# Side-chain substitutions in a minibinder against a bacterial SCP2 sterol-binding domain-containing protein

The binder covered a largely helical surface of its target, a bacterial SCP2 sterol-binding domain-containing protein. This surface combined nonpolar side chains with several lysines and an arginine.

Target sequence: MTTCIYPMPEWLEESKKLYDSTFEKKLKKISGHYAYQIKAEPAWGIDKDLFQCAIMDVGKLIELKFYTEEEAQKDADFIMAASAPVWKNILTKADKFVAAFMARRIKLGKGNPVKALALGPYAGTMVESLTQVELVFPDDLSPEELEKFKVSFAEYREKAGV

Starting sequence of the 93-residue binder: GARRRRYRLRFTFEDGGQEIEIEVDYDEEEEDNFDVVRKIARKFKRKGVSFSQFFRILIRYLKKVTGDEDFEESDDFEDLEEELRRAFDRVDA

This is the structural model for those sequences.
């Protein structure tokens, strides 16, 4: 099992590679451009907001990568925003997406909130598709590991322009 | 851009042999996603509509606007029902 440090791009790259027909079948009714906004968490090396975007076409995962804020605002059908710790709780199944959404722990920055409810029944499958790798979170790293991660992630963000 | 959106939802259905119409307007700037859901639930509840009927009508609407006829077969459908029931139970009629 591949180990990735949230939210390094390798997480998204490996998740896309592991996205198989099991997920396609369960998500066959899902099409659209979905943005998950990770709000800045400086202690975790996330010094400004980050936009994780998925393009889905009849359950097929066409694209899974980070966008700029401008690209996400332009292209996404939905933008769902939360802090990095909130996303960690969802990705580790300590919290459920629908519960977090209804309790305002996740806020809808773009899109029709009533239509966004239709995503709720599929949220667990979407989370599972992003956790076929082993995720390690920055708040669980040793100080030395965290500093190395911060440097690597900052270099990625500068090079990618995100 | 079009960052501020106004939405209008209209639900027409029969309950107890009577045709009921519920219209919900909301402003993206003034209300977040939970205020809108609670607002919808409140309007249904004030018409004397049970949770079971509210849930059925809302799911029917969601199926229509998404084209997803297999909505109830998804793995987390019960999570949606549970959260909507909590919202419905908490609103004042």
């Amino acid at each position: 099992m591949t180990t990735c440090i949230y939210p390094m791009p390798e997480w998204l790259e490996e998740s896309k590679k592991l996205y198989d027909s099991t997920f396609e079948k369960k998500l066959k009714k899902i099409s659209g451009h979905y943005a998950y906004q990770i709000k800045a968490e400086p202690a975790w090396g996330i010094d400004k907001d980050l936009f994780q975007c998925a393009i889905m076409d009849v359950g097929k995962l066409i694209e899974l990568k980070f966008y700029t804020e401008e690209e996400a605002q332009k292209d996404a059908d939905f933008i769902m925003a939360a802090s990095a710790p909130v996303w960690k709780n969802i990705l580790t199944k300590a919290d459920k997406f629908v519960a977090a959404f209804m309790a305002r722990r996740i806020k809808l920055g773009k899109g029709n909130p009533v239509k966004a409810l239709a995503l709720g029944p599929y949220a667990g499958t979407m989370v599972e598709s992003l956790t076929q790798v082993e995720l390690v979170f920055p708040d669980d790293l040793s100080p030395e590991e965290l500093e190395k991660f911060k440097v690597s992630f900052a270099e990625y963000r500068e090079k990618a322009g995100v | 851009g079009a960052r501020r959106r106004r939405y209008r939802l209209r639900f027409t259905f029969e309950d107890g042999g009577q045709e009921i119409e519920i219209e919900v307007d909301y402003d993206e700037e003034e209300e977040d996603n939970f205020d809108v859901v609670r607002k919808i639930a409140r309007k249904f509840k004030r018409k004397g509509v049970s949770f079971s009927q509210f849930f059925r009508i809302l799911i029917r609407y969601l199926k229509k606007v998404t084209g997803d006829e297999d909505f109830e077969e998804s793995d987390d459908f019960e999570d949606l029902e549970e959260e909507l029931r909590r919202a419905f139970d908490r609103v004042d009629a």

Each trial made one substitution in the best design so far. All structures, and all judgements of whether binding rose, fell or held steady, were computed rather than measured.

## Glu83 to Thr

In the computational screen, Glu83 to Thr was predicted to weaken binding. Glu83, in the binder's third helix, lay against the target's Val98, Ala99 and Met102. The shorter threonine no longer reached Ala99, which may have accounted for the loss. Glutamate was retained.

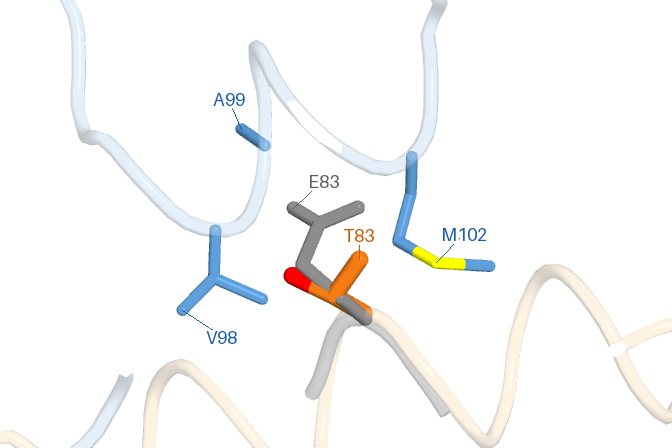
Binder Glu83 (gray) to Thr (orange), with target Val98, Ala99 and Met102 in blue. Dashes in these pictures mark polar contacts in a single prediction; some don't hold up in repeat predictions, and the text doesn't count them.

## Leu84 to Trp

Leu84 to Trp pushed predicted binding sharply downward. Leucine, also in the third helix, only grazed the target's Met102, whereas tryptophan pressed against Met102 and Leu117. However, the binder's Tyr26, Phe71 and Phe77 lost contact with the target's Val114, Tyr122 and Pro121, respectively. The bulky ring probably disturbed the wider fit, and it was not kept.

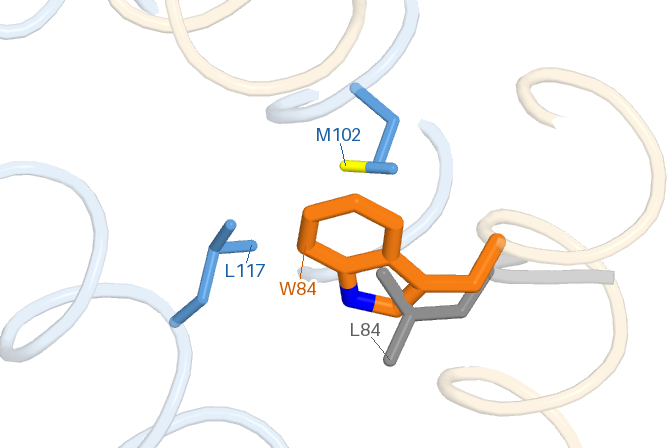
Binder Leu84 to Trp, with target Met102 and Leu117.

## Asp75 to Leu

In silico, affinity declined when Asp75 was changed to Leu. This loop aspartate had formed a salt bridge with the target's Lys26, while leucine merely brushed Pro121 and Thr125. A charge pair had apparently been traded for very little nonpolar contact, and aspartate stayed.

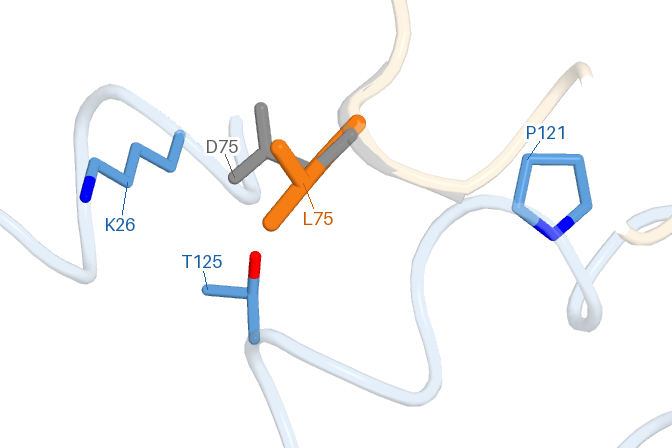
Binder Asp75 to Leu, with target Lys26, Pro121 and Thr125.

## Asn33 to Tyr

Against the target, the Asn33 to Tyr form was predicted to perform on a par with the best design so far. Asn33, in the first helix, touched the target's Phe101 and Leu108 and hydrogen-bonded to their backbones. Tyrosine bonded to the backbones of Phe101, Arg104 and Ile106 and extended the packing to Met102, Arg104 and Pro113. The binder's Tyr7, Phe34 and Val65 lost contacts, however, perhaps cancelling these gains. The substitution was set aside.

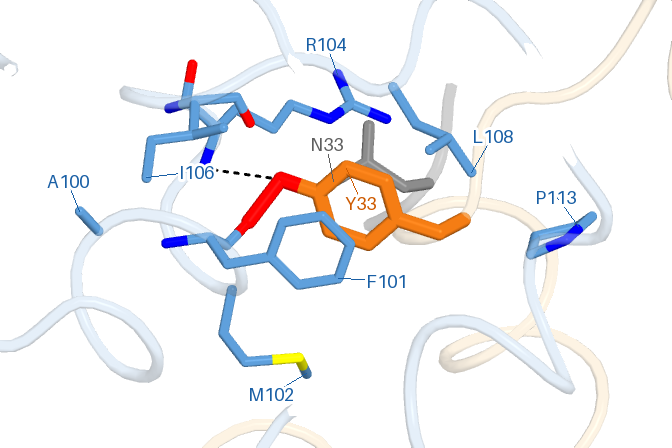
Binder Asn33 to Tyr, with target residues including Phe101, Arg104, Ile106 and Leu108.

## Asn33 to Trp

According to the prediction, Asn33 to Trp made the binder no better or worse at holding the target. Tryptophan rested on the target's Phe101, Met102, Leu108 and Pro113 but lacked asparagine's hydrogen bonds. Elsewhere, binder Glu28 gained a hydrogen bond to the backbone of target Asn112, and binder Val65 parted from target Lys115. Gains and losses seemed to balance, and asparagine remained.

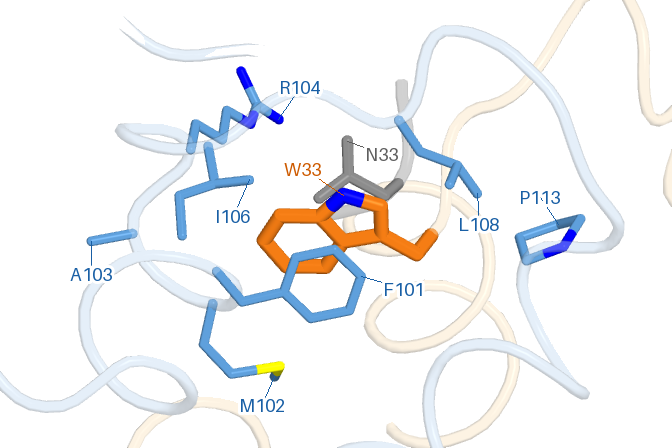
Binder Asn33 to Trp, with target residues including Phe101, Met102, Leu108 and Pro113.

## Leu80 to Phe

For this binder, Leu80 to Phe was predicted to help binding. From the third helix, leucine had contacted the target's Leu117 and Pro121. Phenylalanine preserved these contacts and also reached Val98 and Gly120, suggesting that its broad ring covered this nonpolar patch more fully. The gain came even though the binder's strands lost contacts with target Asn112 and Val114. Phe80 was carried forward.

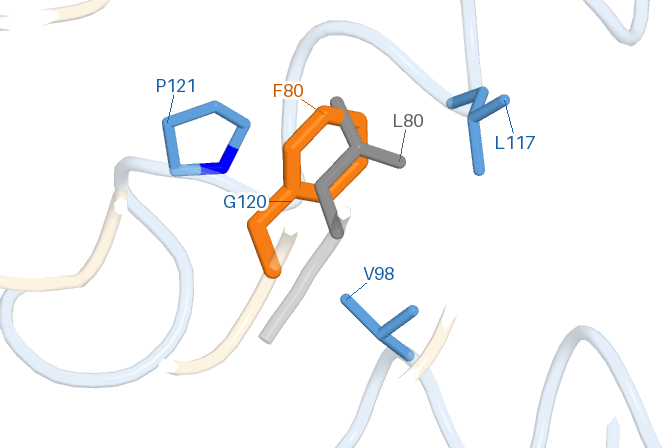
Binder Leu80 to Phe, with target Val98, Leu117, Gly120 and Pro121.

## Phe80 to Gln

In the screen, Phe80 to Gln was predicted to weaken binding greatly. The variant could not be placed reliably on the target, so its contacts were unknown. A polar amide was presumably a poor replacement for the ring against the target's Val98, Leu117, Gly120 and Pro121. Phenylalanine was retained.

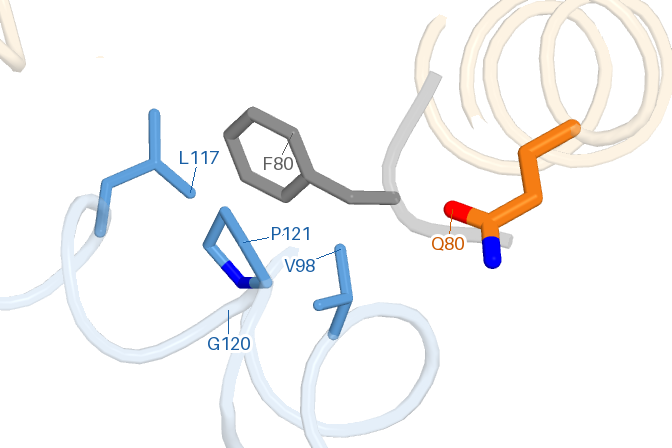
Binder Phe80 to Gln, with the variant laid onto the earlier design's pose beside target Val98, Leu117, Gly120 and Pro121.

## Tyr26 to Phe

Tyr26 to Phe moved predicted binding essentially nowhere. Either ring, projecting from the second strand, lay against the target's Pro113, so the hydroxyl appeared dispensable in this design. The binder's first strand regained contacts around target Asn112 and Val114, while its Val65 left target Lys115. Tyrosine stayed.

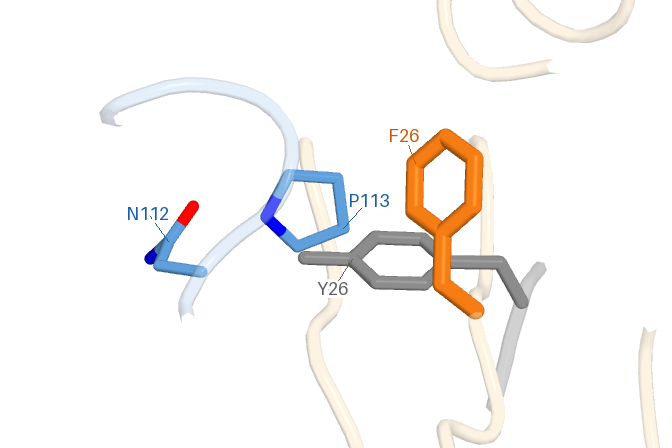
Binder Tyr26 to Phe, with target Asn112 and Pro113.

## Asp76 to Thr

In silico, the affinity of the Asp76 to Thr variant fell far below that of the best design so far. The loop aspartate had shared a backbone-to-backbone hydrogen bond with the target's Pro121 and also bonded to the backbones of Gly124 and Thr125. Threonine still touched Gly124 but hydrogen-bonded only to the Pro121 backbone. A carboxylate readily accepts hydrogen bonds from backbone amides, and threonine probably could not reproduce that arrangement. Aspartate was kept.

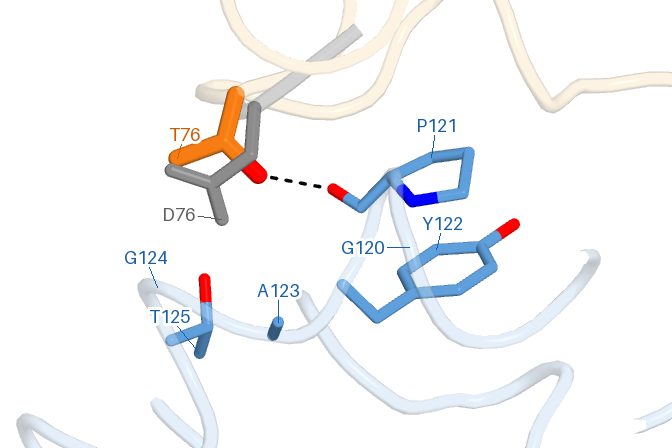
Binder Asp76 to Thr, with the target segment from Gly120 to Thr125.

## Asp70 to Glu

The Asp70 to Glu form was predicted to perform about as well against the target as the best design so far. Asp70, in a loop, formed a salt bridge with the target's Lys29. The longer glutamate still touched Lys29 but paired with Lys28 instead, apparently an even exchange. It was not adopted.

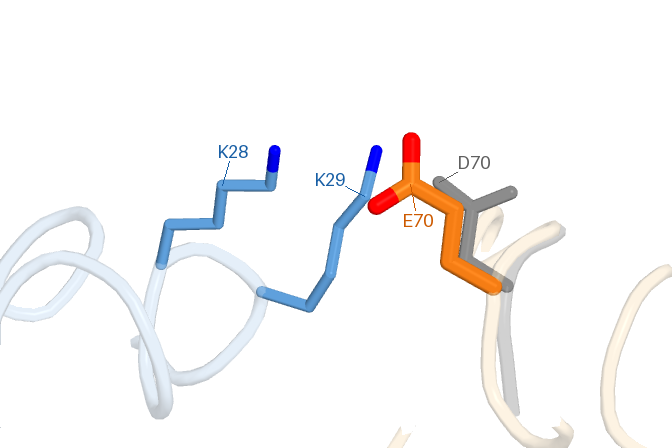
Binder Asp70 to Glu, with target Lys28 and Lys29.

## Asn33 to Leu

According to the prediction, Asn33 to Leu made the binder better at holding the target. In the design carrying Phe80, Asn33 only skimmed the target's Leu108 and Pro113. Leucine settled against Phe101, Pro113 and Leu117, and the binder's Leu9 and Tyr26 regained contact with target Val114.

A compact nonpolar side chain may have suited this site better than tyrosine or tryptophan, neither of which reached Leu117. Those rings were tested before Phe80 was introduced, however, so the comparison was indirect. Leu33 was carried forward.

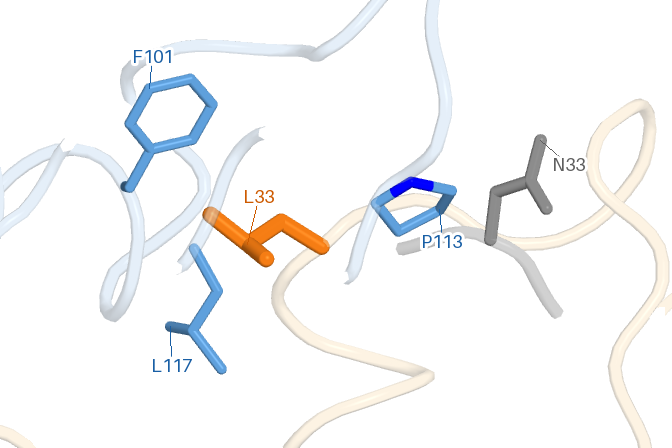
Binder Asn33 to Leu, with the old binder laid onto the new pose beside target Phe101, Pro113 and Leu117.

## Glu83 to Thr alongside Leu33 and Phe80

For the binder as it now stood, Glu83 to Thr was predicted to be neutral. Glutamate contacted the target's Val98 and Ala99, and this time threonine kept both and added Met102. Retaining Ala99 might explain why the earlier penalty vanished, an example of how a substitution's effect can depend on the surrounding design. Glutamate remained.

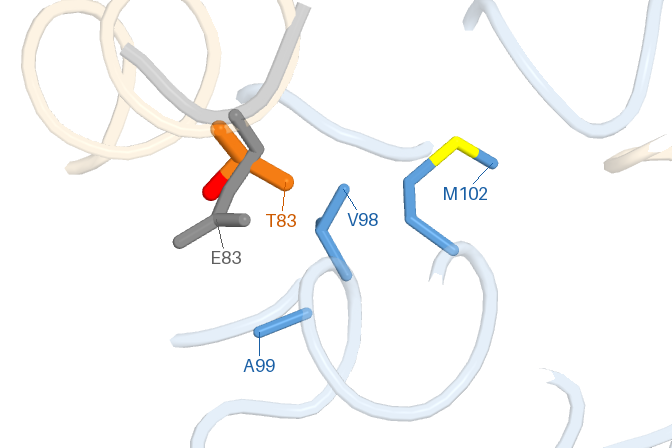
Binder Glu83 to Thr, shown with target Val98, Ala99 and Met102.

## Leu9 to Gln

In the computational screen, Leu9 to Gln was predicted to weaken binding. Both side chains reached the target's Val114 from the first strand, so the local contacts alone did not explain the result. A polar amide may have been a poorer partner for valine, and binder Asp76 also lost its hydrogen bond to target Thr125. Leucine was retained.

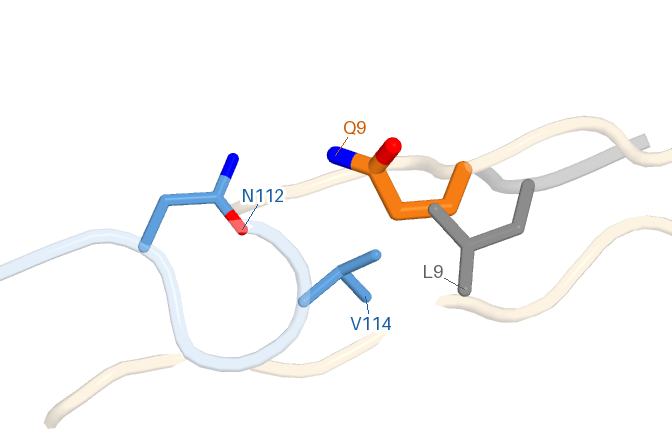
Binder Leu9 to Gln, with target Asn112 and Val114.

## Glu83 to Arg

Glu83 to Arg drove predicted binding steeply downward. Arginine maintained the packing against the target's Val98 and Ala99 but brought a positive charge close to Lys96. Repulsion was a plausible cause, since uncharged threonine had been tolerated in the same design. The hydrogen bond from binder Asp76 to target Thr125 was also lost, and arginine was rejected.

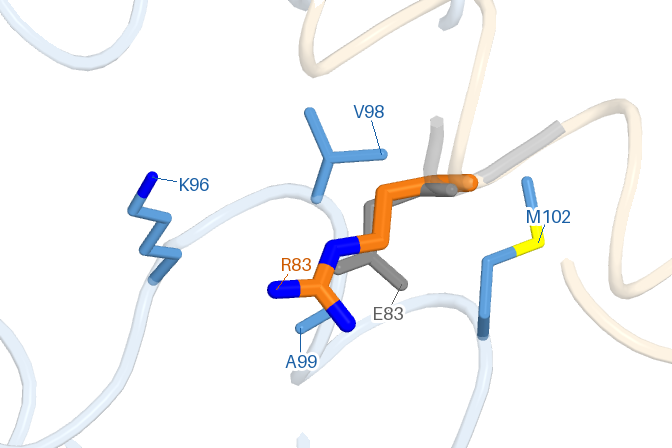
Binder Glu83 to Arg, with target Lys96, Val98, Ala99 and Met102.

## Phe71 to Tyr

In silico, the affinity of the Phe71 to Tyr variant improved over that of the best design so far. This loop residue kept its ring against the target's Ala118, Pro121 and Tyr122 and gained a hydrogen bond to the Ala118 backbone. The added hydroxyl probably supplied a polar anchor without sacrificing the ring's packing, although contacts also shifted elsewhere, including gains around target Asn112. Tyr71 was kept.

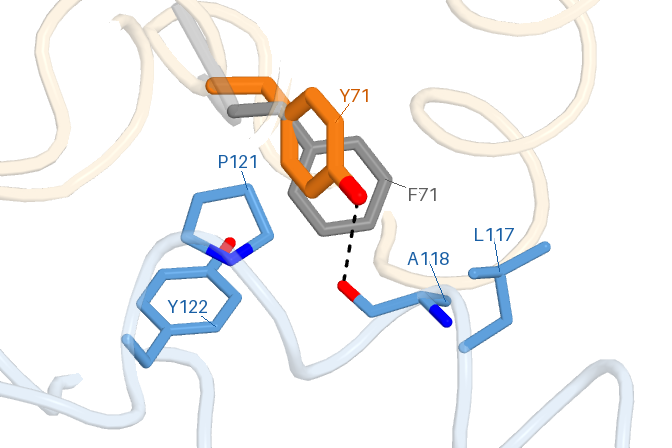
Binder Phe71 to Tyr, with target Leu117, Ala118, Pro121 and Tyr122.

## Leu80 to Phe, Asn33 to Leu and Phe71 to Tyr together

The best design overall combined these three substitutions. It was predicted to bind far better than the starting design, and its interface was modelled with confidence.

Final sequence: GARRRRYRLRFTFEDGGQEIEIEVDYDEEEEDLFDVVRKIARKFKRKGVSFSQFFRILIRYLKKVTGDEDYEESDDFEDFEEELRRAFDRVDA

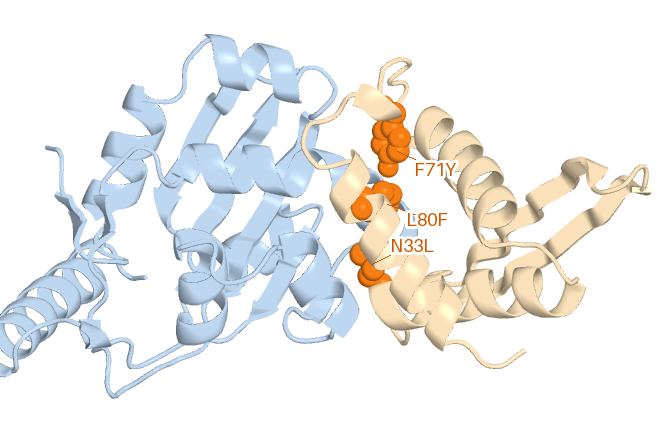
The final complex, with the target in pale blue, the binder in pale orange, and the substituted Leu33, Tyr71 and Phe80 as orange spheres.

The predictions favored a binder that covered the target's nonpolar surface around Phe101, Val114, Leu117 and Pro121. On the binder, this meant an aromatic ring at position 80, moderately sized hydrophobic side chains at 33 and 9, and a ring able to donate a hydrogen bond at 71. They also favored aspartate at 76 to engage the target backbone and an acidic residue at 75 to pair with target Lys26. Positions 26 and 70 tolerated conservative changes, and larger rings at 33 brought no net gain. The predictions disfavored polar glutamine at 80 or 9, the bulk of tryptophan at 84, and a positive charge at 83 beside target Lys96.